The target is a peptidoglycan-binding protein from Thermoleptolyngbya: MKTVYSLQQFIAVLSGLGYFANSDANSDSLQNNPQPEQRKGQSQRARDDLQLAICTFQAHYGLPLTGEADQPTQEKARQLIRNLHHGLKQTVSPDLSISEFYGPRTVSAVQQFQAQHRLPATGVATASVRSAIEEDLKQQLRQALGRAGNRRTPCPCAN

The starting nanobody, numbered straight along its chain, is: QVQLVESGGGLVQAGGSLRLSCAASGIDVEKNLMAWYRQDPGKQRALVARIITESNIKYDDSVKGRFTISRDNAKNTVHLQMNSLKPEDTAVYYCNAYEFERRRRYWGQGTQVTVSS

Modelled complex:
């Protein structure tokens, strides 16, 4: 059964993947000093920031630029989170349950991986962090296969 | 190299119309956020209108119903149709692009719009 994200769960997923919190490039620098409609402006700005983050995510993965958490967008997000959890489980957090959410245990595991690789421990699994996790896994596999191959010594049997 | 080149500004009497154009190169207007900003003397640039898709357009409240942002994807051009112009619309208008892939923002050189009483 596929996860259907609530709005807050989806925001947490995008934020965790590095798409929601980077407002200087997505919002405009024109958020000006006076705030006479502060309550209305804040709600509108939050909706605008979410749409921009979704569009950025959609563009990165070749999805239609709907600006909505539609089915293809959520499916891509679920795939990325499952892959992330699998990688974290195999590198730094063996007890991590594989899920499709970006919660506190995901944040902690990402921070642990970042610290071990001398990266800033933000807890945010950007594309570069996710690539680093995959490269670490590939390196572990190469070392395991190299060790297994070194244990074979040909025996010249004369018989 | 991304370049944005504005045209269509000028002097117009109040109540008149102008059509601004922004020819983009090095960036696909269909796949990215395109916008128009204005700058008043001594102030920061302010959003006038932005377009992500034809169903995802935003306007500043002061221009709703008077200005229309659009794009011509085949010509890689963005337009701002400015109707019912007021002296308060006098400013330098800038084309802006936000490239989703690189998360980078680009600006044109600006075009002057002057609305006389």
């Amino acid at each position: 059964m596929k996860t259907v994200y609530s709005l807050q769960q989806f925001i947490a997923v995008l934020s965790g993947l590095g798409y929601f919190a980077n407002s200087d490039a997505n919002s405009d620098s024109l958020q000006n000093n006076p705030q006479p409609e502060q309550r209305k402006g804040q709600s509108q700005r939050a909706r605008d920031d979410l749409q921009l983050a979704i569009c950025t995510f959609q563009a990165h993965y070749g999805l239609p630029l709907t600006g909505e958490a539609d089915q293809p967008t959520q499916e891509k997000a679920r795939q990325l989170i499952r892959n992330l959890h699998h990688g974290l489980k195999q590198t730094v957090s063996p007890d991590l349950s594989i899920s499709e959410f970006y919660g506190p245990r995901t944040v902690s595991a990402v921070q642990q991986f970042q610290a071990q690789h001398r990266l800033p421990a933000t807890g945010v699994a950007t594309a570069s962090v996710r690539s680093a996790i995959e490269e670490d896994l590939k390196q572990q596999l190469r070392q395991a296969l190299g060790r297994a191959g070194n244990r074979r010594t040909p025996c010249p049997c004369a018989n | 190299q991304v370049q944005l080149v504005e045209s269509g500004g000028g002097l117009v009497q109040a109540g008149g119309s102008l059509r601004l154009s922004c020819a983009a190169s090095g960036i696909d207007v269909e796949k990215n956020l395109m916008a128009w900003y204005r700058q008043d003397p001594g102030k920061q640039r302010a959003l006038v209108a932005r377009i992500i898709t034809e169903s995802n357009i935003k306007y500043d409240d002061s221009v709703k119903g008077r200005f229309t942002i659009s794009r011509d994807n085949a010509k890689n051009t963005v337009h701002l149709q400015m109707n019912s112009l007021k002296p308060e619309d006098t400013a330098v208008y800038y084309c802006n692009a936000y490239e989703f892939e690189r998360r980078r923002r680009y600006w044109g050189q600006g075009t002057q719009v002057t609305v006389s009483s």

Every structure and every change in binding here comes from a computational model, and none is measured.

## Step 1: Y98N

Is Y98N, in the binder's CDR3, favourable or unfavourable for binding? The prediction is strongly unfavourable.

Y98 lays its aromatic ring against the target's A25 and L52. With asparagine there, the model finds no convincing way to dock the binder. A short, polar amide probably cannot replace the broad surface that a ring offers these nonpolar side chains. The starting sequence remains our working design.

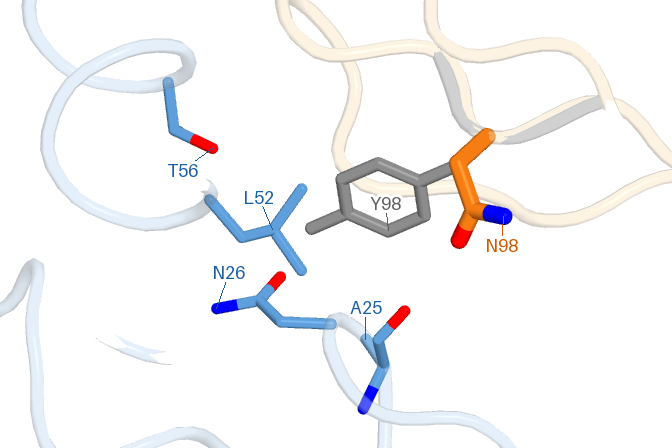
Y98N laid onto the earlier design's pose near target A25, N26, L52 and T56, with the old side chain gray, the new one orange and the target's residues blue. Only one of the repeated predictions is pictured each time, with dashes for its possible hydrogen bonds; some don't hold up in repeat predictions, and the text doesn't count them.

## Step 2: F100H

Would you expect F100H, also in CDR3, to improve, impair or maintain binding? It likely impairs it severely.

F100 rests on a helical patch formed by the target's L52, C55, T56 and A59, while its backbone hydrogen-bonds to target H60. The histidine variant has no reliable pose. Histidine keeps a flat ring, but a smaller and more polar one, which suggests that this patch needs hydrophobic surface as well as shape. F100 stays.

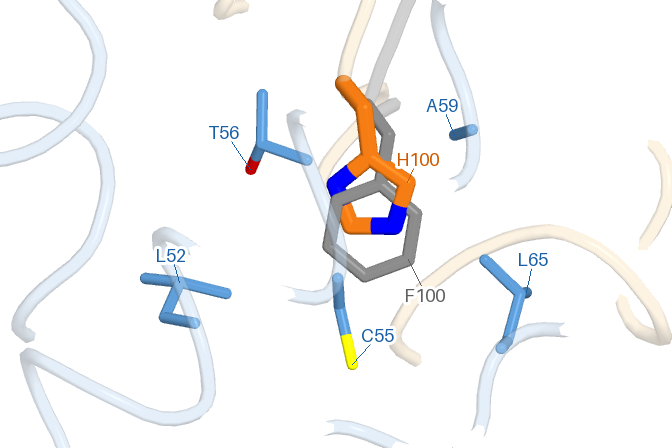
F100H laid onto the earlier design's pose, with target L52, C55, T56, A59 and L65.

## Step 3: R50L

In which direction does R50L, at the edge of CDR2, push predicted binding? Steeply downward.

The binder's R50 only grazes the target's Q51, yet with leucine the complex can no longer be modelled with confidence. So faint a contact does not explain the result. One possibility is that a long, positive side chain suits the neighbourhood of Q51 and the acidic target residue D48. We keep arginine.

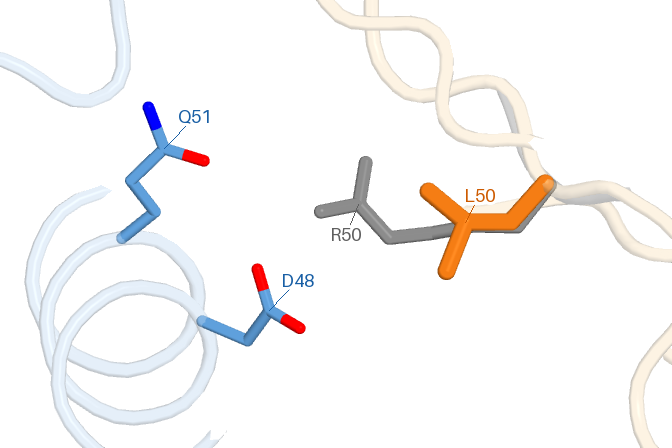
R50L laid onto the earlier design's pose, beside target D48 and Q51.

## Step 4: K58R, R103P and R105S

Is a variant with K58R in CDR2, plus R103P and R105S in CDR3, predicted to be the better binder? No, it is predicted to be far worse.

In the working design, K58 forms a salt bridge with target D48. R103 hydrogen-bonds to the backbone of target G18 and leans on Y19 and T56, while R105 just brushes target A25, N26 and D28. The variant yields no dependable pose. Proline is a reasonable suspect, since it removes a long side chain and restricts the loop's backbone, but these swaps arrive together and we cannot assign the blame. None is kept.

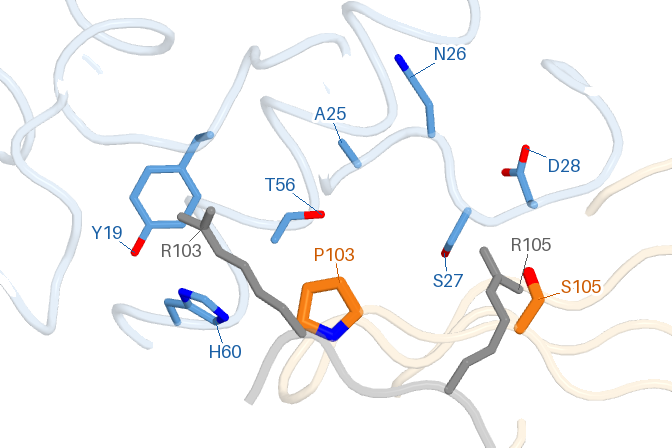
R103P and R105S, with target Y19, A25, N26, S27, D28, T56 and H60.

## Step 5: N56L

True or false: the N56L variant, changed in CDR2, would outperform the working design? True, by the model's prediction.

N56 makes only glancing contact with the target's Q51, C55 and T66. Leucine settles against T66, in a target loop, and the pose shifts. Threonine carries a methyl group as well as a hydroxyl, so a nonpolar neighbour may suit it better than an amide with no firm hydrogen bond to the target. N56L joins the working design.

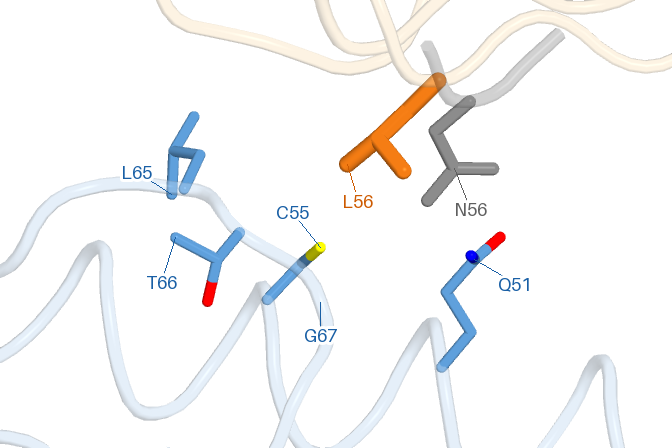
N56L, with target Q51, C55, L65, T66 and G67.

## Step 6: R103S

Is binding lost with R103S in CDR3? Yes, predicted binding declines.

Arginine here reaches the backbone of target G18 with its tip and lies against Y19 and T56. Serine keeps no steady contact with the target, and the binder shifts. It is probably too short to span the gap. Because the hydrogen bond and the packing vanish together, this step cannot tell us which matters more. The swap is dropped.

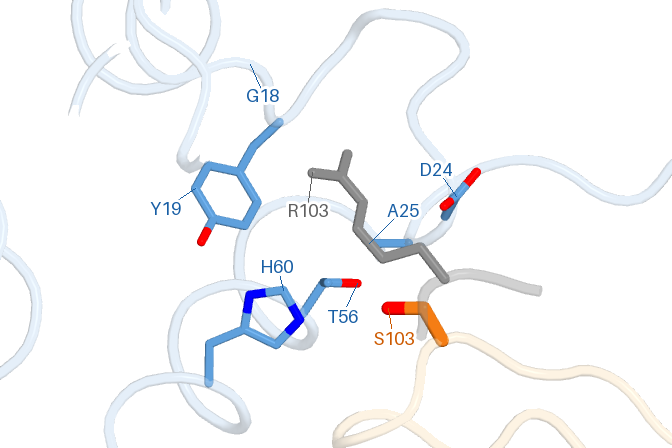
R103S, with target G18, Y19, D24, A25, T56 and H60.

## Step 7: F100N

Is F100N favourable or unfavourable for binding? It is computed to be highly unfavourable.

The phenyl ring that covers target L52, C55, T56 and A59 gives way to a small amide, and no credible pose emerges. Asparagine has the same backbone groups for bonding to target H60, so the trouble presumably lies in the side chain. As with histidine, a smaller, more polar residue seems a poor match for this patch. The working design is unchanged.

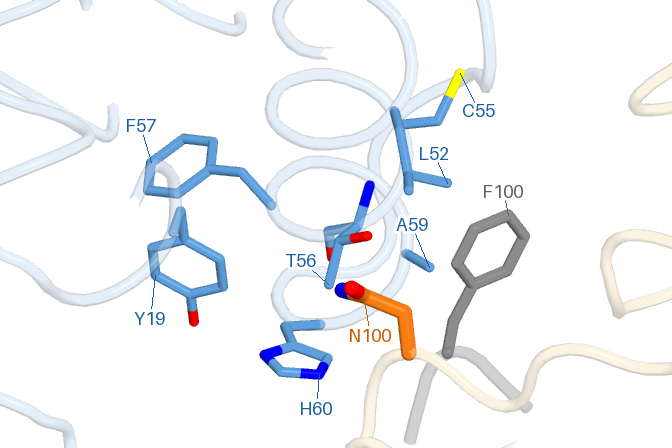
F100N laid onto the earlier design's pose, with target Y19, L52, C55, T56, F57, A59 and H60.

## Step 8: T53F, F100D and R105Y

Does T53F in CDR2, together with F100D and R105Y in CDR3, improve, impair or maintain binding? The model expects a severe impairment.

Before the swaps, T53 sits against target L65, F100 covers the helical patch, and R105 now forms a salt bridge with target D28. Afterwards the binder has no trustworthy placement. Putting a charged aspartate on that largely nonpolar patch could be enough, given the other results at position 100. We therefore learn little about T53F or R105Y individually, and the whole set is discarded.

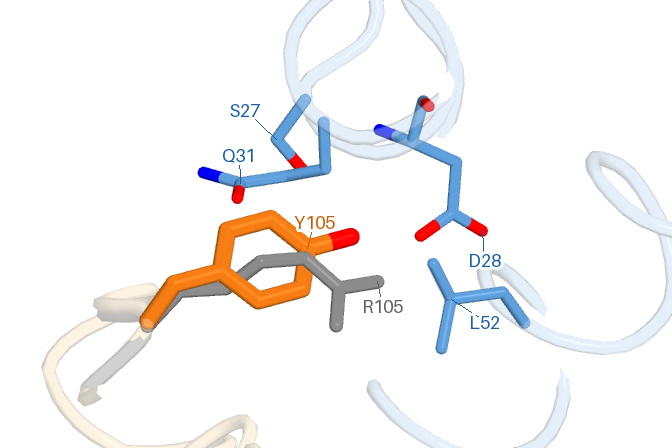
R105Y laid onto the earlier design's pose, with target S27, D28, Q31 and L52.

## Step 9: E101M

Which way does E101M, in CDR3, move predicted binding? Upward.

At the start, E101 had a backbone hydrogen bond to target H60, but in the working design it hardly meets that residue. Methionine packs against H60, with some movement of the pose. Its flexible, uncharged side chain can lie along a histidine ring, and it probably costs less to withdraw from water than a carboxylate does. E101M is carried forward alongside N56L.

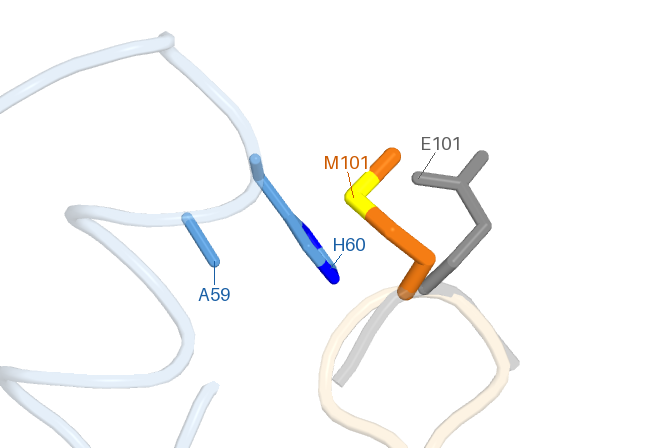
E101M, with target A59 and H60.

## Step 10: R105K

Is the R105K variant, altered in CDR3, predicted to be the better binder? No, it is predicted to be comparable.

The salt bridge from R105 to target D28 disappears. Lysine merely skims target D24 and S27, and the pose adjusts. This suggests that the particular bridge contributes little, or that a positive charge near these aspartates does much the same job. With no clear gain, R105 stays.

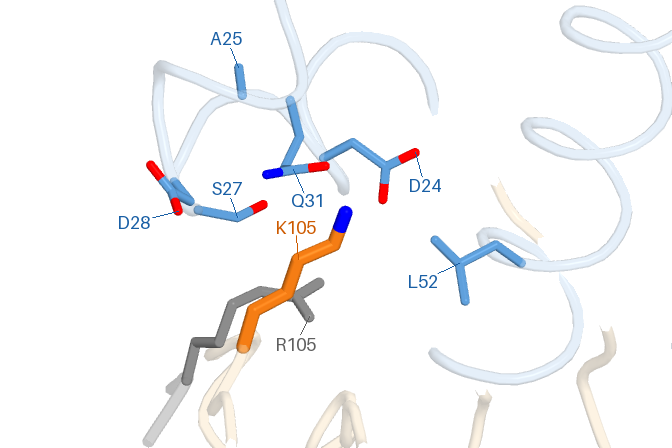
R105K, with target D24, A25, S27, D28, Q31 and L52.

## Step 11: N32S, K58R and R103M

True or false: combining N32S in CDR1, K58R in CDR2 and R103M in CDR3 would beat the working design? True, the combination is predicted to bind better.

Neither asparagine nor serine at position 32 has a lasting target contact. R58 preserves the lysine's salt bridge and packing with target D48, and also reaches Q44. M103 gives up the hydrogen bond to target G18 but still lies against Y19, T56 and H60. Set beside the serine result, this suggests that position 103 needs length for packing more than it needs charge.

The pose also shifts. The binder's L33 now meets target L52, and its R50 both packs on target D48 and hydrogen-bonds to that residue's backbone. No single swap can claim the credit, and K58R was also part of the much poorer variant in step 4. All three enter the working design.

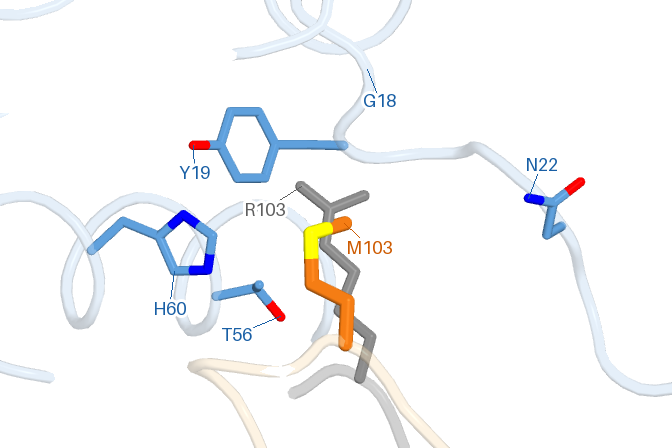
R103M, with target G18, Y19, N22, T56 and H60.

## Step 12: L33I

Does L33I, in CDR1, cost any binding? Yes, the model predicts a decline.

Both leucine and isoleucine touch the target's L52. With isoleucine, however, the pose moves and the binder's F100 loses its own contact with L52, while R50 trades packing on target D48 for a salt bridge. Isoleucine branches closer to the backbone, which may upset the fit around L52. That reading is tentative, since the direct contact survives. L33 is retained.

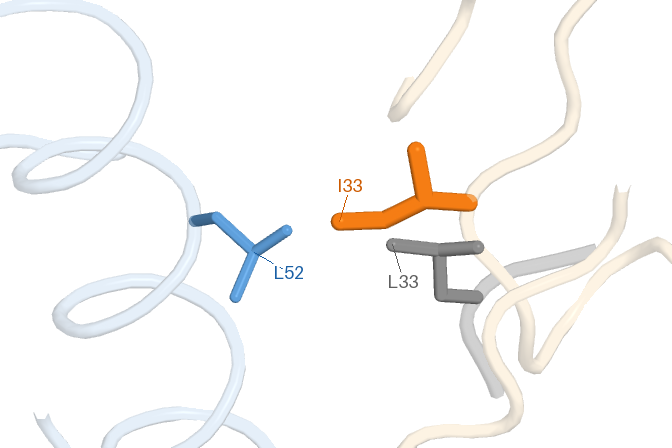
L33I, with target L52.

## Step 13: R50G

Is R50G favourable or unfavourable for binding? It is predicted to be very unfavourable.

By now R50 hydrogen-bonds to target Q51 and to the backbone of D48, and it packs on D48 too. Glycine has no side chain and holds none of these contacts. As the binder shifts, its I52 loses target Q51 and its M101 loses target A59. Taken with R50L, this points to a need for a long, positive hydrogen-bond donor that helps seat the binder. R50 remains.

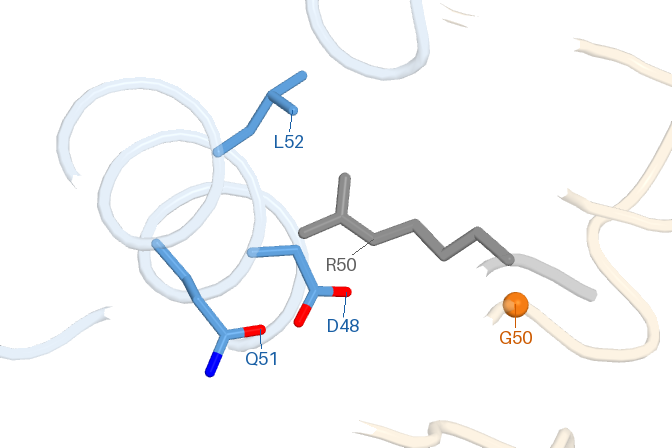
R50G, with target D48, Q51 and L52.

## Step 14: Y98W

Should Y98W improve, impair or maintain binding? It likely maintains it, according to the model.

Y98 currently rests on target L52. Tryptophan keeps that contact, extends to target A21 and hydrogen-bonds to T56. Elsewhere, the binder's R50 gains a salt bridge with target D48, but F100 loses touch with L52. The gains and the loss may cancel, so extra contacts need not mean a better design. Unlike asparagine, a second large aromatic is tolerated here. We stay with tyrosine.

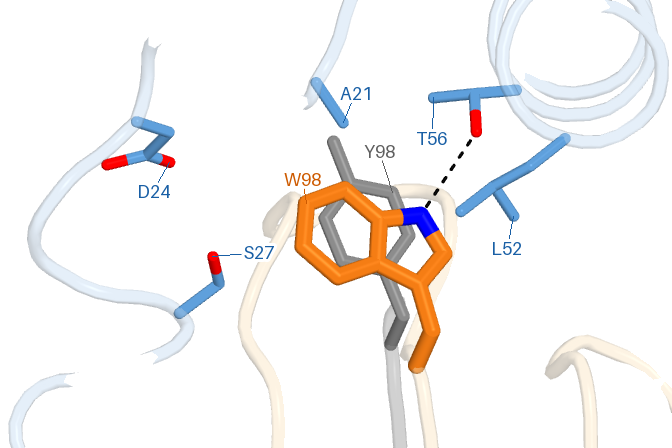
Y98W, with target A21, D24, S27, L52 and T56.

## Step 15: R50K

In which direction does R50K push binding? Essentially nowhere; the prediction stays put.

Lysine keeps the hydrogen bond to target Q51 and forms a salt bridge with D48, replacing the arginine's packing and backbone bond there. The pose shifts, and the binder's R58 stops packing on D48. Lysine has the reach, charge and hydrogen-bonding ability that leucine and glycine lack, which plausibly explains why it can stand in. The working design keeps R50.

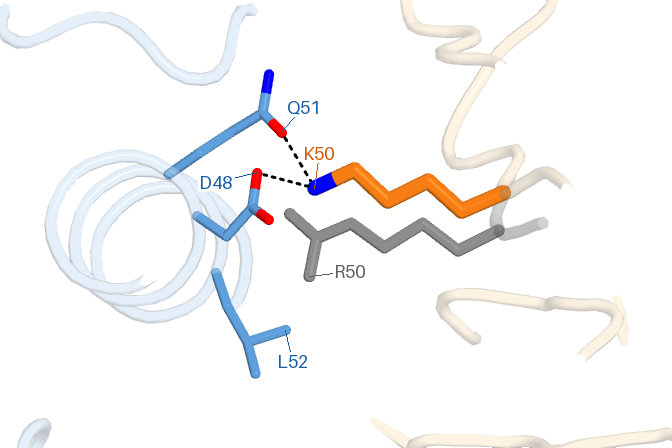
R50K, with target D48, Q51 and L52.

## Step 16: R58F

Is the R58F variant, changed in CDR2, predicted to be the better binder? No, it is predicted to be worse.

R58 lies against target Q44 and D48 and forms a salt bridge with the latter. Phenylalanine makes only faint contact with Q44. In the shifted pose, the binder's R50 picks up a bridge to D48 but loses its packing and backbone bond there. A nonpolar ring seems ill suited to this polar, acidic stretch of helix, where both lysine and arginine can pair with the charge. The swap is not kept.

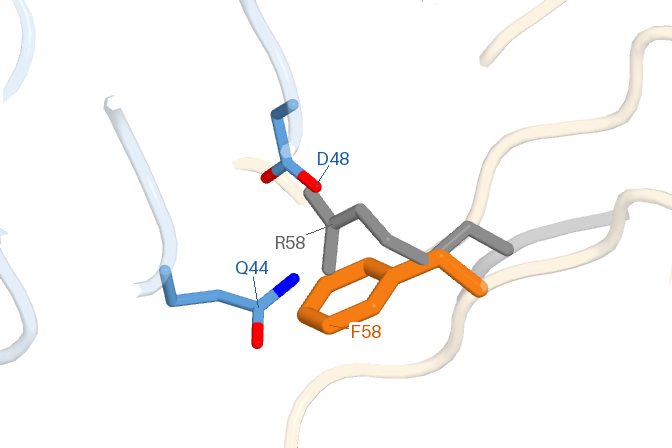
R58F, with target Q44 and D48.

## What this target wants

The best design is the one from step 11, carrying N32S, N56L, K58R, E101M and R103M. It has a confidently modelled interface and is predicted to bind far better than the start.

Its sequence is: QVQLVESGGGLVQAGGSLRLSCAASGIDVEKSLMAWYRQDPGKQRALVARIITESLIRYDDSVKGRFTISRDNAKNTVHLQMNSLKPEDTAVYYCNAYEFMRMRRYWGQGTQVTVSS

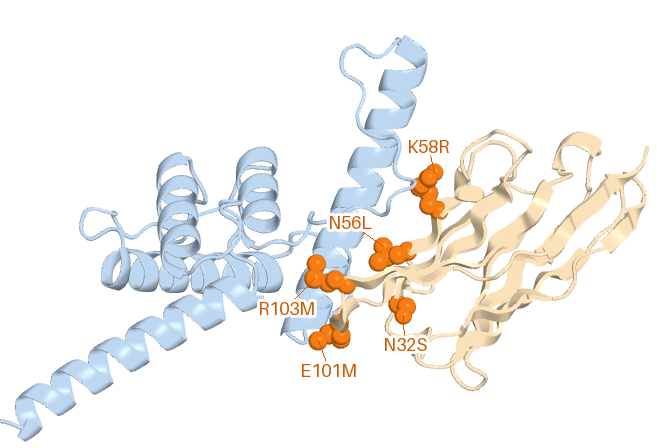
The whole final complex, with the target pale blue, the binder pale orange and the side chains that differ from the start as orange spheres.

The predictions favour a hydrophobic centre on the target's helix from L52 to H60. Binder F100 covers much of it, position 98 takes a large aromatic, either tyrosine or tryptophan, and position 33 prefers leucine to isoleucine. The binder's I52 and T53 add packing on target Q51, C55 and L65, though neither is tested alone.

Around that centre, the model favours nonpolar side chains with enough reach: L56 against target T66, and M101 against A59 and H60. Position 103 appears to need a long side chain, methionine or arginine, across target Y19, T56 and H60.

Near target D48, the predictions favour long, positive residues at binder positions 50 and 58, with arginine or lysine serving at either. Position 105 also accepts both, and R105 ends up paired with target D24.

What the predictions discourage is a smaller, more polar residue at 98 or 100, a short one at 103, and the loss of positive charge at 50 or 58.